Researcher: A phenylalanine is the only aromatic residue in this site on the molybdopterin synthase sulfur carrier subunit of Macrostomum lignano. The binder is a nanobody, and both chains are numbered sequentially.

Target: MTAVSVKLRFFAKSKELVGCSEADIALDRDNFATGASLKDQICTLFPCLAQLNGCFVLSVNQEYVHPEDCDISVKSGDELAVIPPISGG

Starting nanobody: QVKLEESGGGSVQTGGSLRLTCAASGRGFSTYDVGWFRQAPGKEREFVSGIDSRSLVTGYADSVKGRFTISRDNAKNTVDLQMNSLKPEDTAIYYCAAWLSGPSWPVGVEYAYWGQGTQVTVSS

Here is the predicted structure of the unmutated complex.
């Protein structure tokens, strides 16, 4: 496993599901082929996020990652965020 | 089935340090996620810190971030909470809990095994 250590921040519903505003996580670099594979890795680390039915967006260093994006650049020390959809109002 | 026992509690002055240990007996502790929770008199039990079974995820409540460090040693079947820069508001009974549903500290505790707790008292 080629580990990359990042900070992962949680907002809104994702913060409620996980129970904290941020976590330190180790990611497997071999799973960074697409934005979808990165999202899958995060849901493997935090199964409770499955309740969002894939409706959250990831960001890496404040830039949104789309599921089809390729060759995602994540380095140790980076900050990721789980951004669930905004419900009405 | 896992049985948990907390140790390391005690009395310290503001600014002091304590190290709590959650020791497990029983099979399969290395597959459990573990969290520390605390309960002050008259308050609801609250999440303090958590670590998953593989030490790939650690989380902290905002109130303890930067002061507390969680770690685990699966060879010794222990999870430790190093508490530095202690404040009177950290005074509580500290409990460890173990569960299998992944890091979801408010939700995961529904099916957790719990220790009996250890008292931490921080005087001003």
């Amino acid at each position: 496993m080629t580990a990359v250590s990042v900070k992962l921040r949680f907002f809104a519903k994702s913060k409620e599901l996980v129970g904290c505003s941020e976590a330190d996580i180790a990611l497997d670099r071999d799973n960074f082929a697409t934005g979808a594979s990165l999202k899958d890795q995060i849901c493997t680390l935090f199964p409770c996020l499955a309740q969002l039915n894939g409706c959250f967006v990831l960001s890496v260093n404040q830039e949104y990652v789309h599921p089809e994006d390729c060759d995602i650049s994540v380095k140790s020390g980076d900050e990721l965020a789980v951004i669930p959809p905004i419900s009405g109002g | 089935q896992v049985k948990l026992e907390e140790s390391g509690g005690g009395s310290v002055q503001t600014g002091g340090s304590l190290r709590l240990t959650c020791a497990a007996s029983g099979r399969g502790f290395s597959t459990y996620d573990v969290g520390w929770f605390r309960q002050a008199p008259g308050k609801e039990r609250e999440f303090v810190s958590g670590i998953d079974s593989r030490s790939l995820v650690t989380g902290y409540a905002d109130s303890v971030k930067g002061r507390f460090t969680i770690s685990r040693d699966n060879a010794k079947n222990t999870v430790d909470l190093q508490m530095n820069s202690l404040k009177p508001e950290d005074t509580a009974i500290y409990y460890c809990a173990a569960w299998l549903s992944g890091p979801s500290w408010p939700v995961g505790v529904e099916y957790a095994y719990w220790g009996q707790g250890t008292q931490v008292t921080v005087s001003s």

How do they meet?

Modeller: Every structure and binding effect here is a computed prediction, and none is a measurement. The nanobody's CDR2 runs along the target strand from E22 to A26, while its CDR3 reaches target residues L17 to C20 and C48. Both loops lean on the target's L45 and that phenylalanine, F46.

Researcher: The first candidate changes S to V at position 101, in CDR3. How does it fare?

Modeller: It is predicted to be strongly deleterious. Binder S101 has no lasting contact with the target, yet with valine the complex cannot be placed reliably. Lost contacts don't explain that, but a branched side chain may restrict the loop's shape.

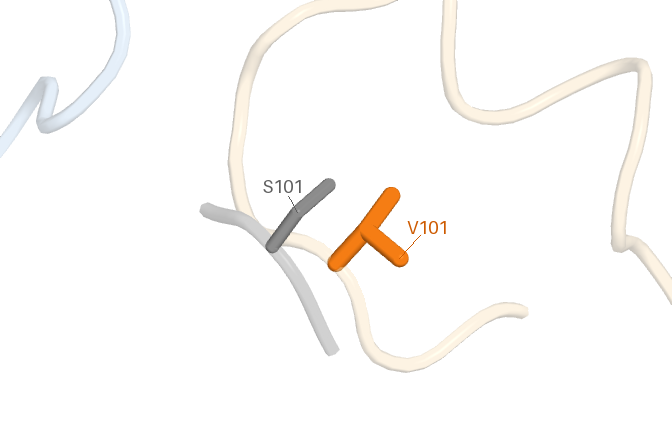
S to V at position 101, with no target residue near enough to draw; close-ups show old side chains gray, new ones orange and target residues blue. Only one of the repeated predictions is pictured each time, with dashes for its possible hydrogen bonds; a bond that most other predictions lack is treated as absent in the text.

Researcher: What about R to E at position 54, in CDR2?

Modeller: This change is predicted to be severely deleterious, leaving no dependable binding pose. Binder R54 holds no steady contact, so the cause is unclear. The target edge beside CDR2 carries acidic E22 and D24, which might make added negative charge unwelcome.

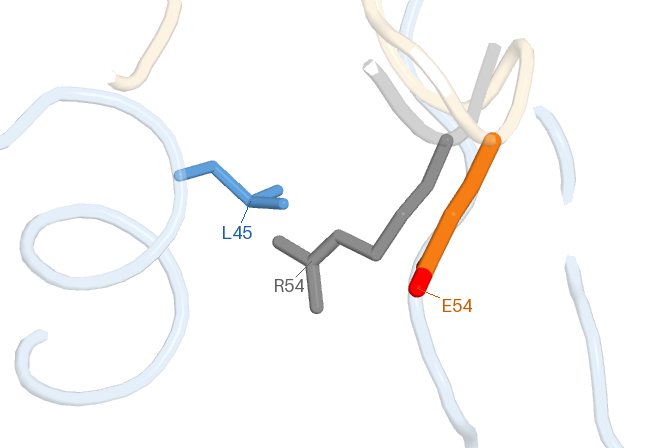
R to E at position 54, with target L45.

Researcher: And W to L at position 105, in CDR3?

Modeller: Leucine is predicted to be highly deleterious. Binder W105 forms a backbone hydrogen bond with target V18 and rests against C20, whereas the variant finds no convincing pose. Leucine is still hydrophobic, so the missing feature may be a broad, flat ring.

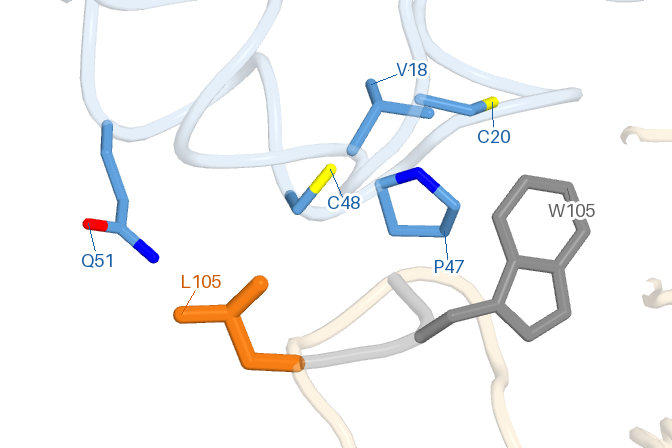
W to L at position 105, overlaid on the earlier pose, with target V18, C20, P47, C48 and Q51.

Researcher: What does L to N at position 56, in CDR2, do?

Modeller: Its effect is predicted to be strongly deleterious. Binder L56 lies against target M1, A26 and L45, and its backbone hydrogen-bonds to A26. With asparagine the pose becomes uncertain, plausibly because a polar amide is a poor partner for those nonpolar neighbours.

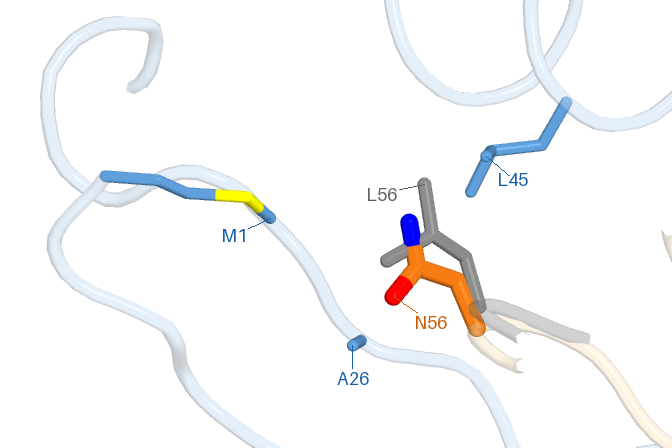
L to N at position 56, overlaid on the earlier pose, with target M1, A26 and L45.

Researcher: How about S to G at position 101?

Modeller: Glycine is predicted to be beneficial, and this candidate becomes the current lead. Where serine had no steady partner, G101 just grazes target P47. Elsewhere, binder framework residue F47 gains contact with target C20, while binder L56 stops packing against A26. Given the valine result, I infer that the loop settles better with minimal bulk or more backbone freedom here.

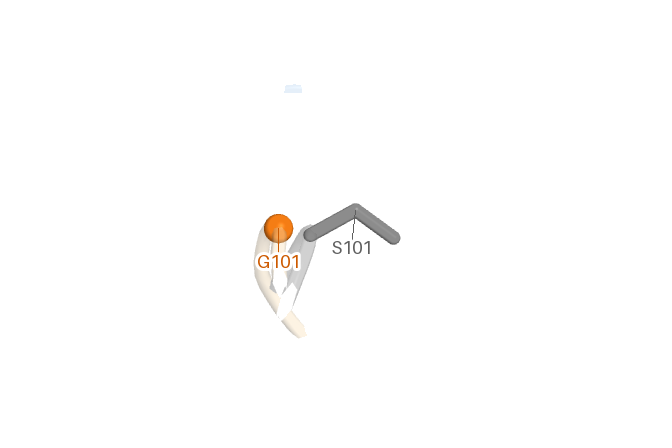
S to G at position 101, with no target residue near enough to draw.

Researcher: On that background, what about W to R at position 105?

Modeller: That is predicted to be severely deleterious. In the current lead, W105 lies against target V18 and C20 and keeps its backbone bond to V18. Arginine yields no trustworthy pose, suggesting that a long, charged chain cannot replace a ring on this largely nonpolar patch.

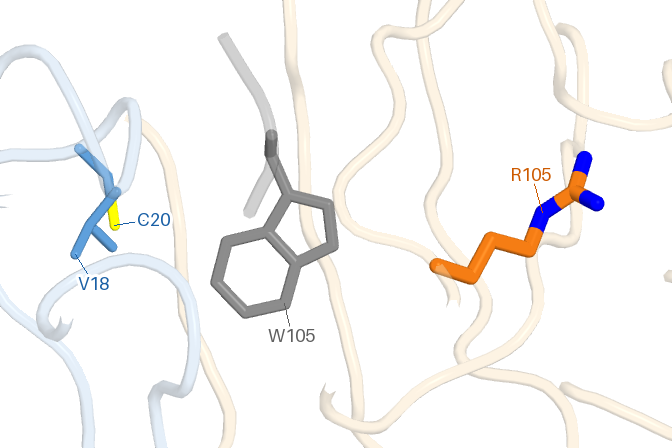
W to R at position 105, overlaid on the earlier pose, with target V18 and C20.

Researcher: And L to D at position 56?

Modeller: Aspartate is predicted to be highly deleterious. Binder L56 supplies the backbone bond to target A26 and packing against L45, but the variant has no reliable placement. Shielding a carboxylate from water beside a leucine is probably costly, in keeping with the asparagine result.

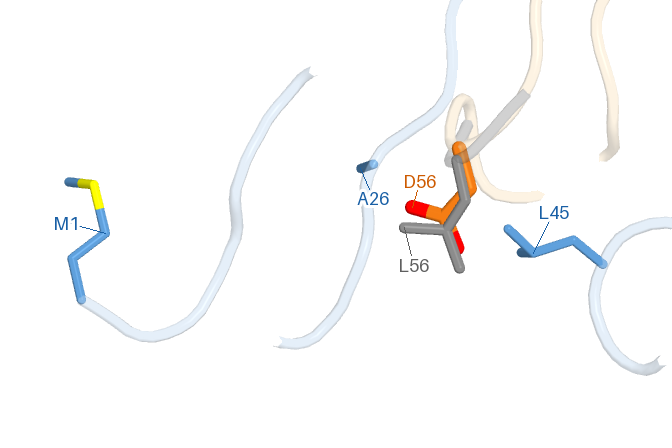
L to D at position 56, with target M1, A26 and L45.

Researcher: What happens with S to V at position 104, in CDR3?

Modeller: The change is predicted to be strongly deleterious. Binder S104 hydrogen-bonds to the backbone of target L17 and touches C48, whereas valine sits against C20 instead. Binder W105 loses its bond to V18 and its packing on V18 and C20, and binder K65 ends up near the like-charged target R9. The serine hydroxyl seems to hold the loop in register.

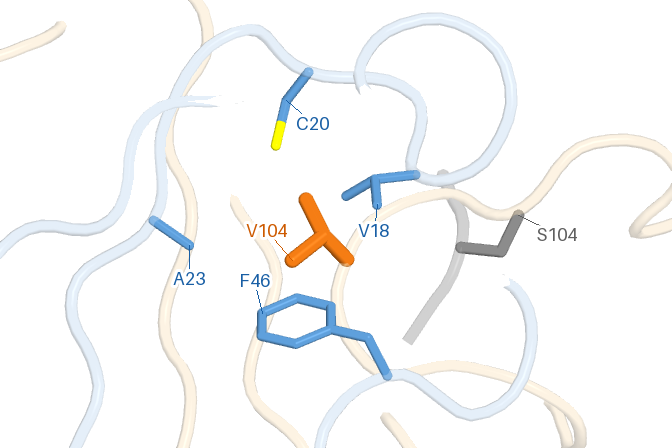
S to V at position 104, with the old binder overlaid on the new pose and target V18, C20, A23 and F46.

Researcher: What about P to L at position 106, also in CDR3?

Modeller: It is predicted to be deleterious. Binder P106 only brushes target E16, L17, V18 and G19, while leucine settles against G19. Closer contact brings no advantage, and the contacts don't show why.

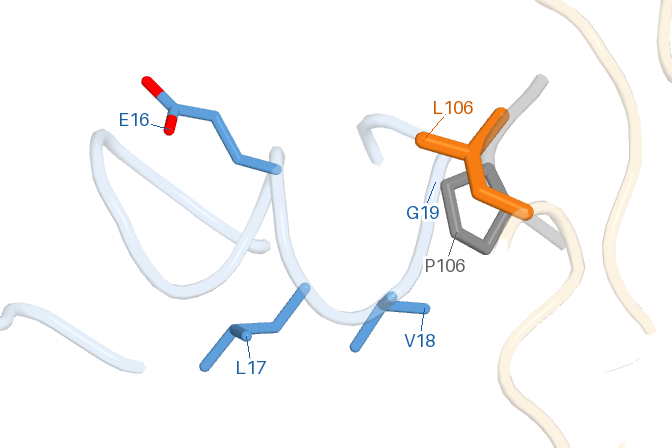
P to L at position 106, with target E16, L17, V18 and G19.

Researcher: And P to V at position 106?

Modeller: Valine is predicted to be neutral, so the current lead keeps its proline. Like leucine, valine replaces those light touches with packing against target G19. The proline ring therefore looks dispensable, and the position may simply prefer a compact side chain.

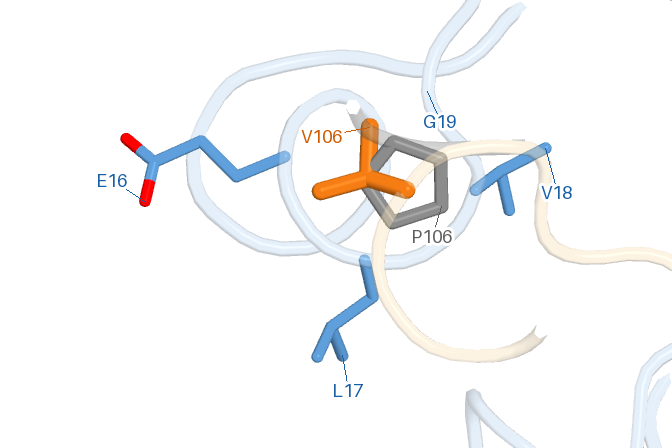
P to V at position 106, with target E16, L17, V18 and G19.

Researcher: How does T to R at position 58, in CDR2, fare?

Modeller: This one is predicted to be beneficial and joins G101 in the current lead. Threonine and arginine make the same backbone hydrogen bond with target D24, so the contacts don't account for the gain. A positive charge near that acidic strand may help, although no salt bridge from R58 appears.

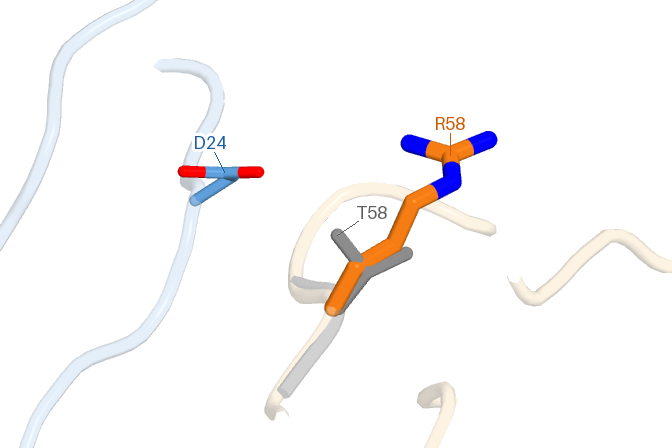
T to R at position 58, with target D24.

Researcher: What about L to P at position 56?

Modeller: Proline is predicted to be severely deleterious, with no credible pose remaining. Binder L56 packs against target L45 and pairs with the backbone of A26. Proline lacks an amide hydrogen and constrains the chain, either of which could upset that pairing.

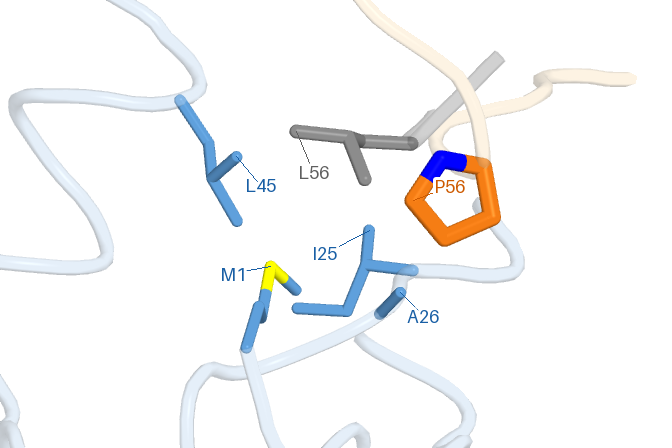
L to P at position 56, overlaid on the earlier pose, with target M1, I25, A26 and L45.

Researcher: And S to G at position 55, next door in CDR2?

Modeller: The effect is predicted to be highly deleterious. Binder S55 has no persistent target contact, yet the glycine variant cannot be positioned with confidence. The contacts offer no explanation, though extra flexibility might unsettle the stretch that pairs with the target strand.

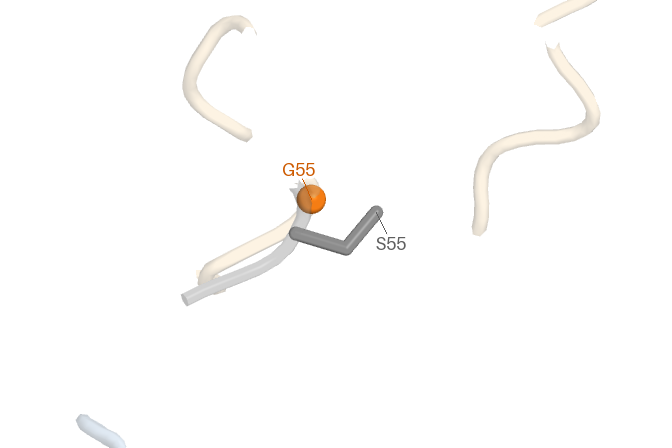
S to G at position 55, overlaid on the earlier pose, with no target residue near enough to draw.

Researcher: What does L to F at position 56 give?

Modeller: Phenylalanine is predicted to be deleterious, though less so than the other replacements here. It keeps both leucine's backbone bond to target A26 and its packing against L45, so the contacts leave the loss unexplained. Nonpolar bulk seems to preserve the pose, with leucine's shape perhaps fitting better.

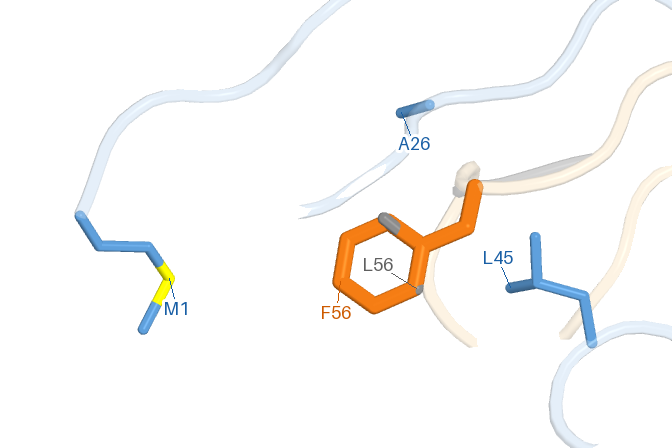
L to F at position 56, with target M1, A26 and L45.

Researcher: How about S to I at position 104?

Modeller: That candidate's change is predicted to be strongly deleterious. Serine's hydrogen bond to target L17 and contact with C48 disappear, and isoleucine finds no stable partner. Binder P103 also leaves target L45, and binder W105 loses its bond to V18. As with valine, losing the hydroxyl or adding branched bulk appears to displace neighbouring residues.

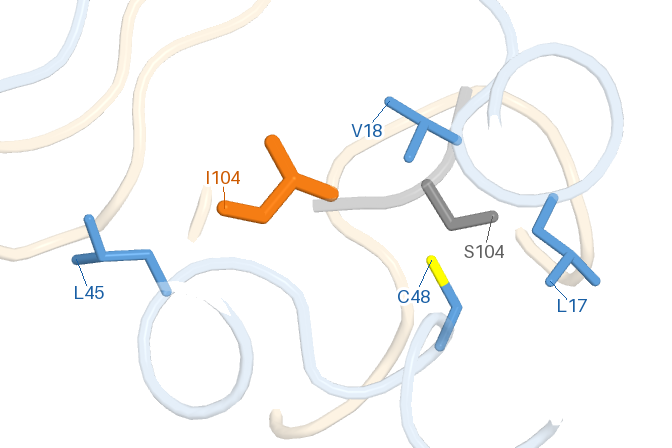
S to I at position 104, with target L17, V18, L45 and C48.

Researcher: And W to Y at position 105?

Modeller: Tyrosine is predicted to be beneficial, and the current lead takes it on alongside R58 and G101. It retains tryptophan's backbone bond to target V18 and packing against V18 and C20, and adds contact with G19. Glycine leaves the backbone exposed, and the smaller aromatic ring may lie more snugly along it.

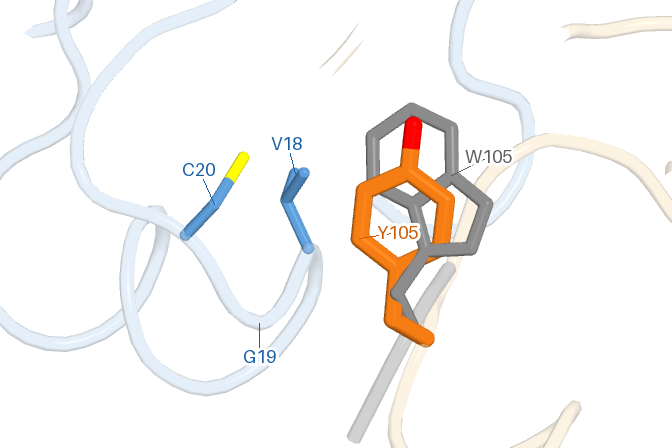
W to Y at position 105, with target V18, G19 and C20.

Researcher: What about Y to D at position 105?

Modeller: It is predicted to be severely deleterious. Binder Y105 covers target V18, G19 and C20 and bonds to the V18 backbone, while aspartate gives no dependable pose. Together with leucine and arginine, this suggests that the patch needs an aromatic face.

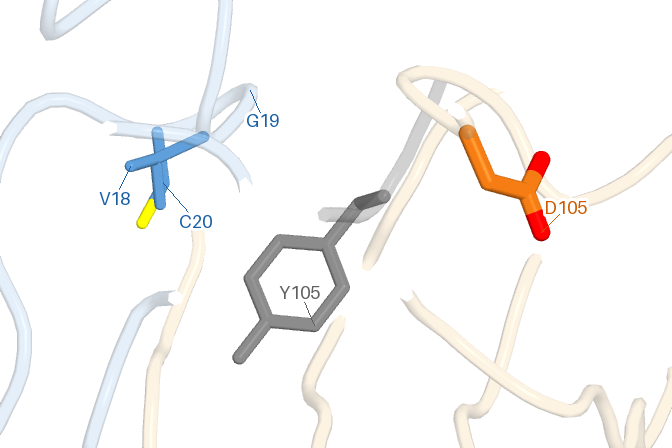
Y to D at position 105, overlaid on the earlier pose, with target V18, G19 and C20.

Researcher: Which design comes out best overall?

Modeller: The one combining S to G at position 101, T to R at position 58 and W to Y at position 105. Its modelled interface is confident, and it is predicted to be far better than the starting nanobody.

Final nanobody: QVKLEESGGGSVQTGGSLRLTCAASGRGFSTYDVGWFRQAPGKEREFVSGIDSRSLVRGYADSVKGRFTISRDNAKNTVDLQMNSLKPEDTAIYYCAAWLGGPSYPVGVEYAYWGQGTQVTVSS

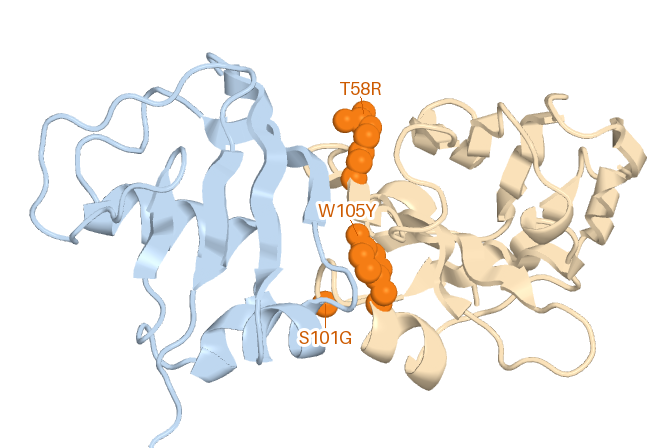
The final complex, with the target pale blue, the binder pale orange and side chains that differ from the start as orange spheres.

Researcher: So what does this target want from a binder?

Modeller: In CDR2, the predictions favor backbone pairing with target A26 and D24, using leucine at binder position 56 and arginine at 58. In CDR3, they favor glycine at 101, serine at 104 to bond with target L17, an aromatic at 105, preferably tyrosine, and compact proline or valine at 106.

Other modelled contacts go untested by any change. Binder V57 and P103 cover target L45 and F46, while framework residues F47, D62 and K65 respectively touch target C20, hydrogen-bond to S21 and form a salt bridge with E22.

The predictions disfavor polar residues, proline and, less sharply, phenylalanine at binder position 56, along with branched side chains at 101 or 104, non-aromatic ones at 105 and leucine at 106. They also favor keeping binder R54 and S55, even though neither steadily touches the target.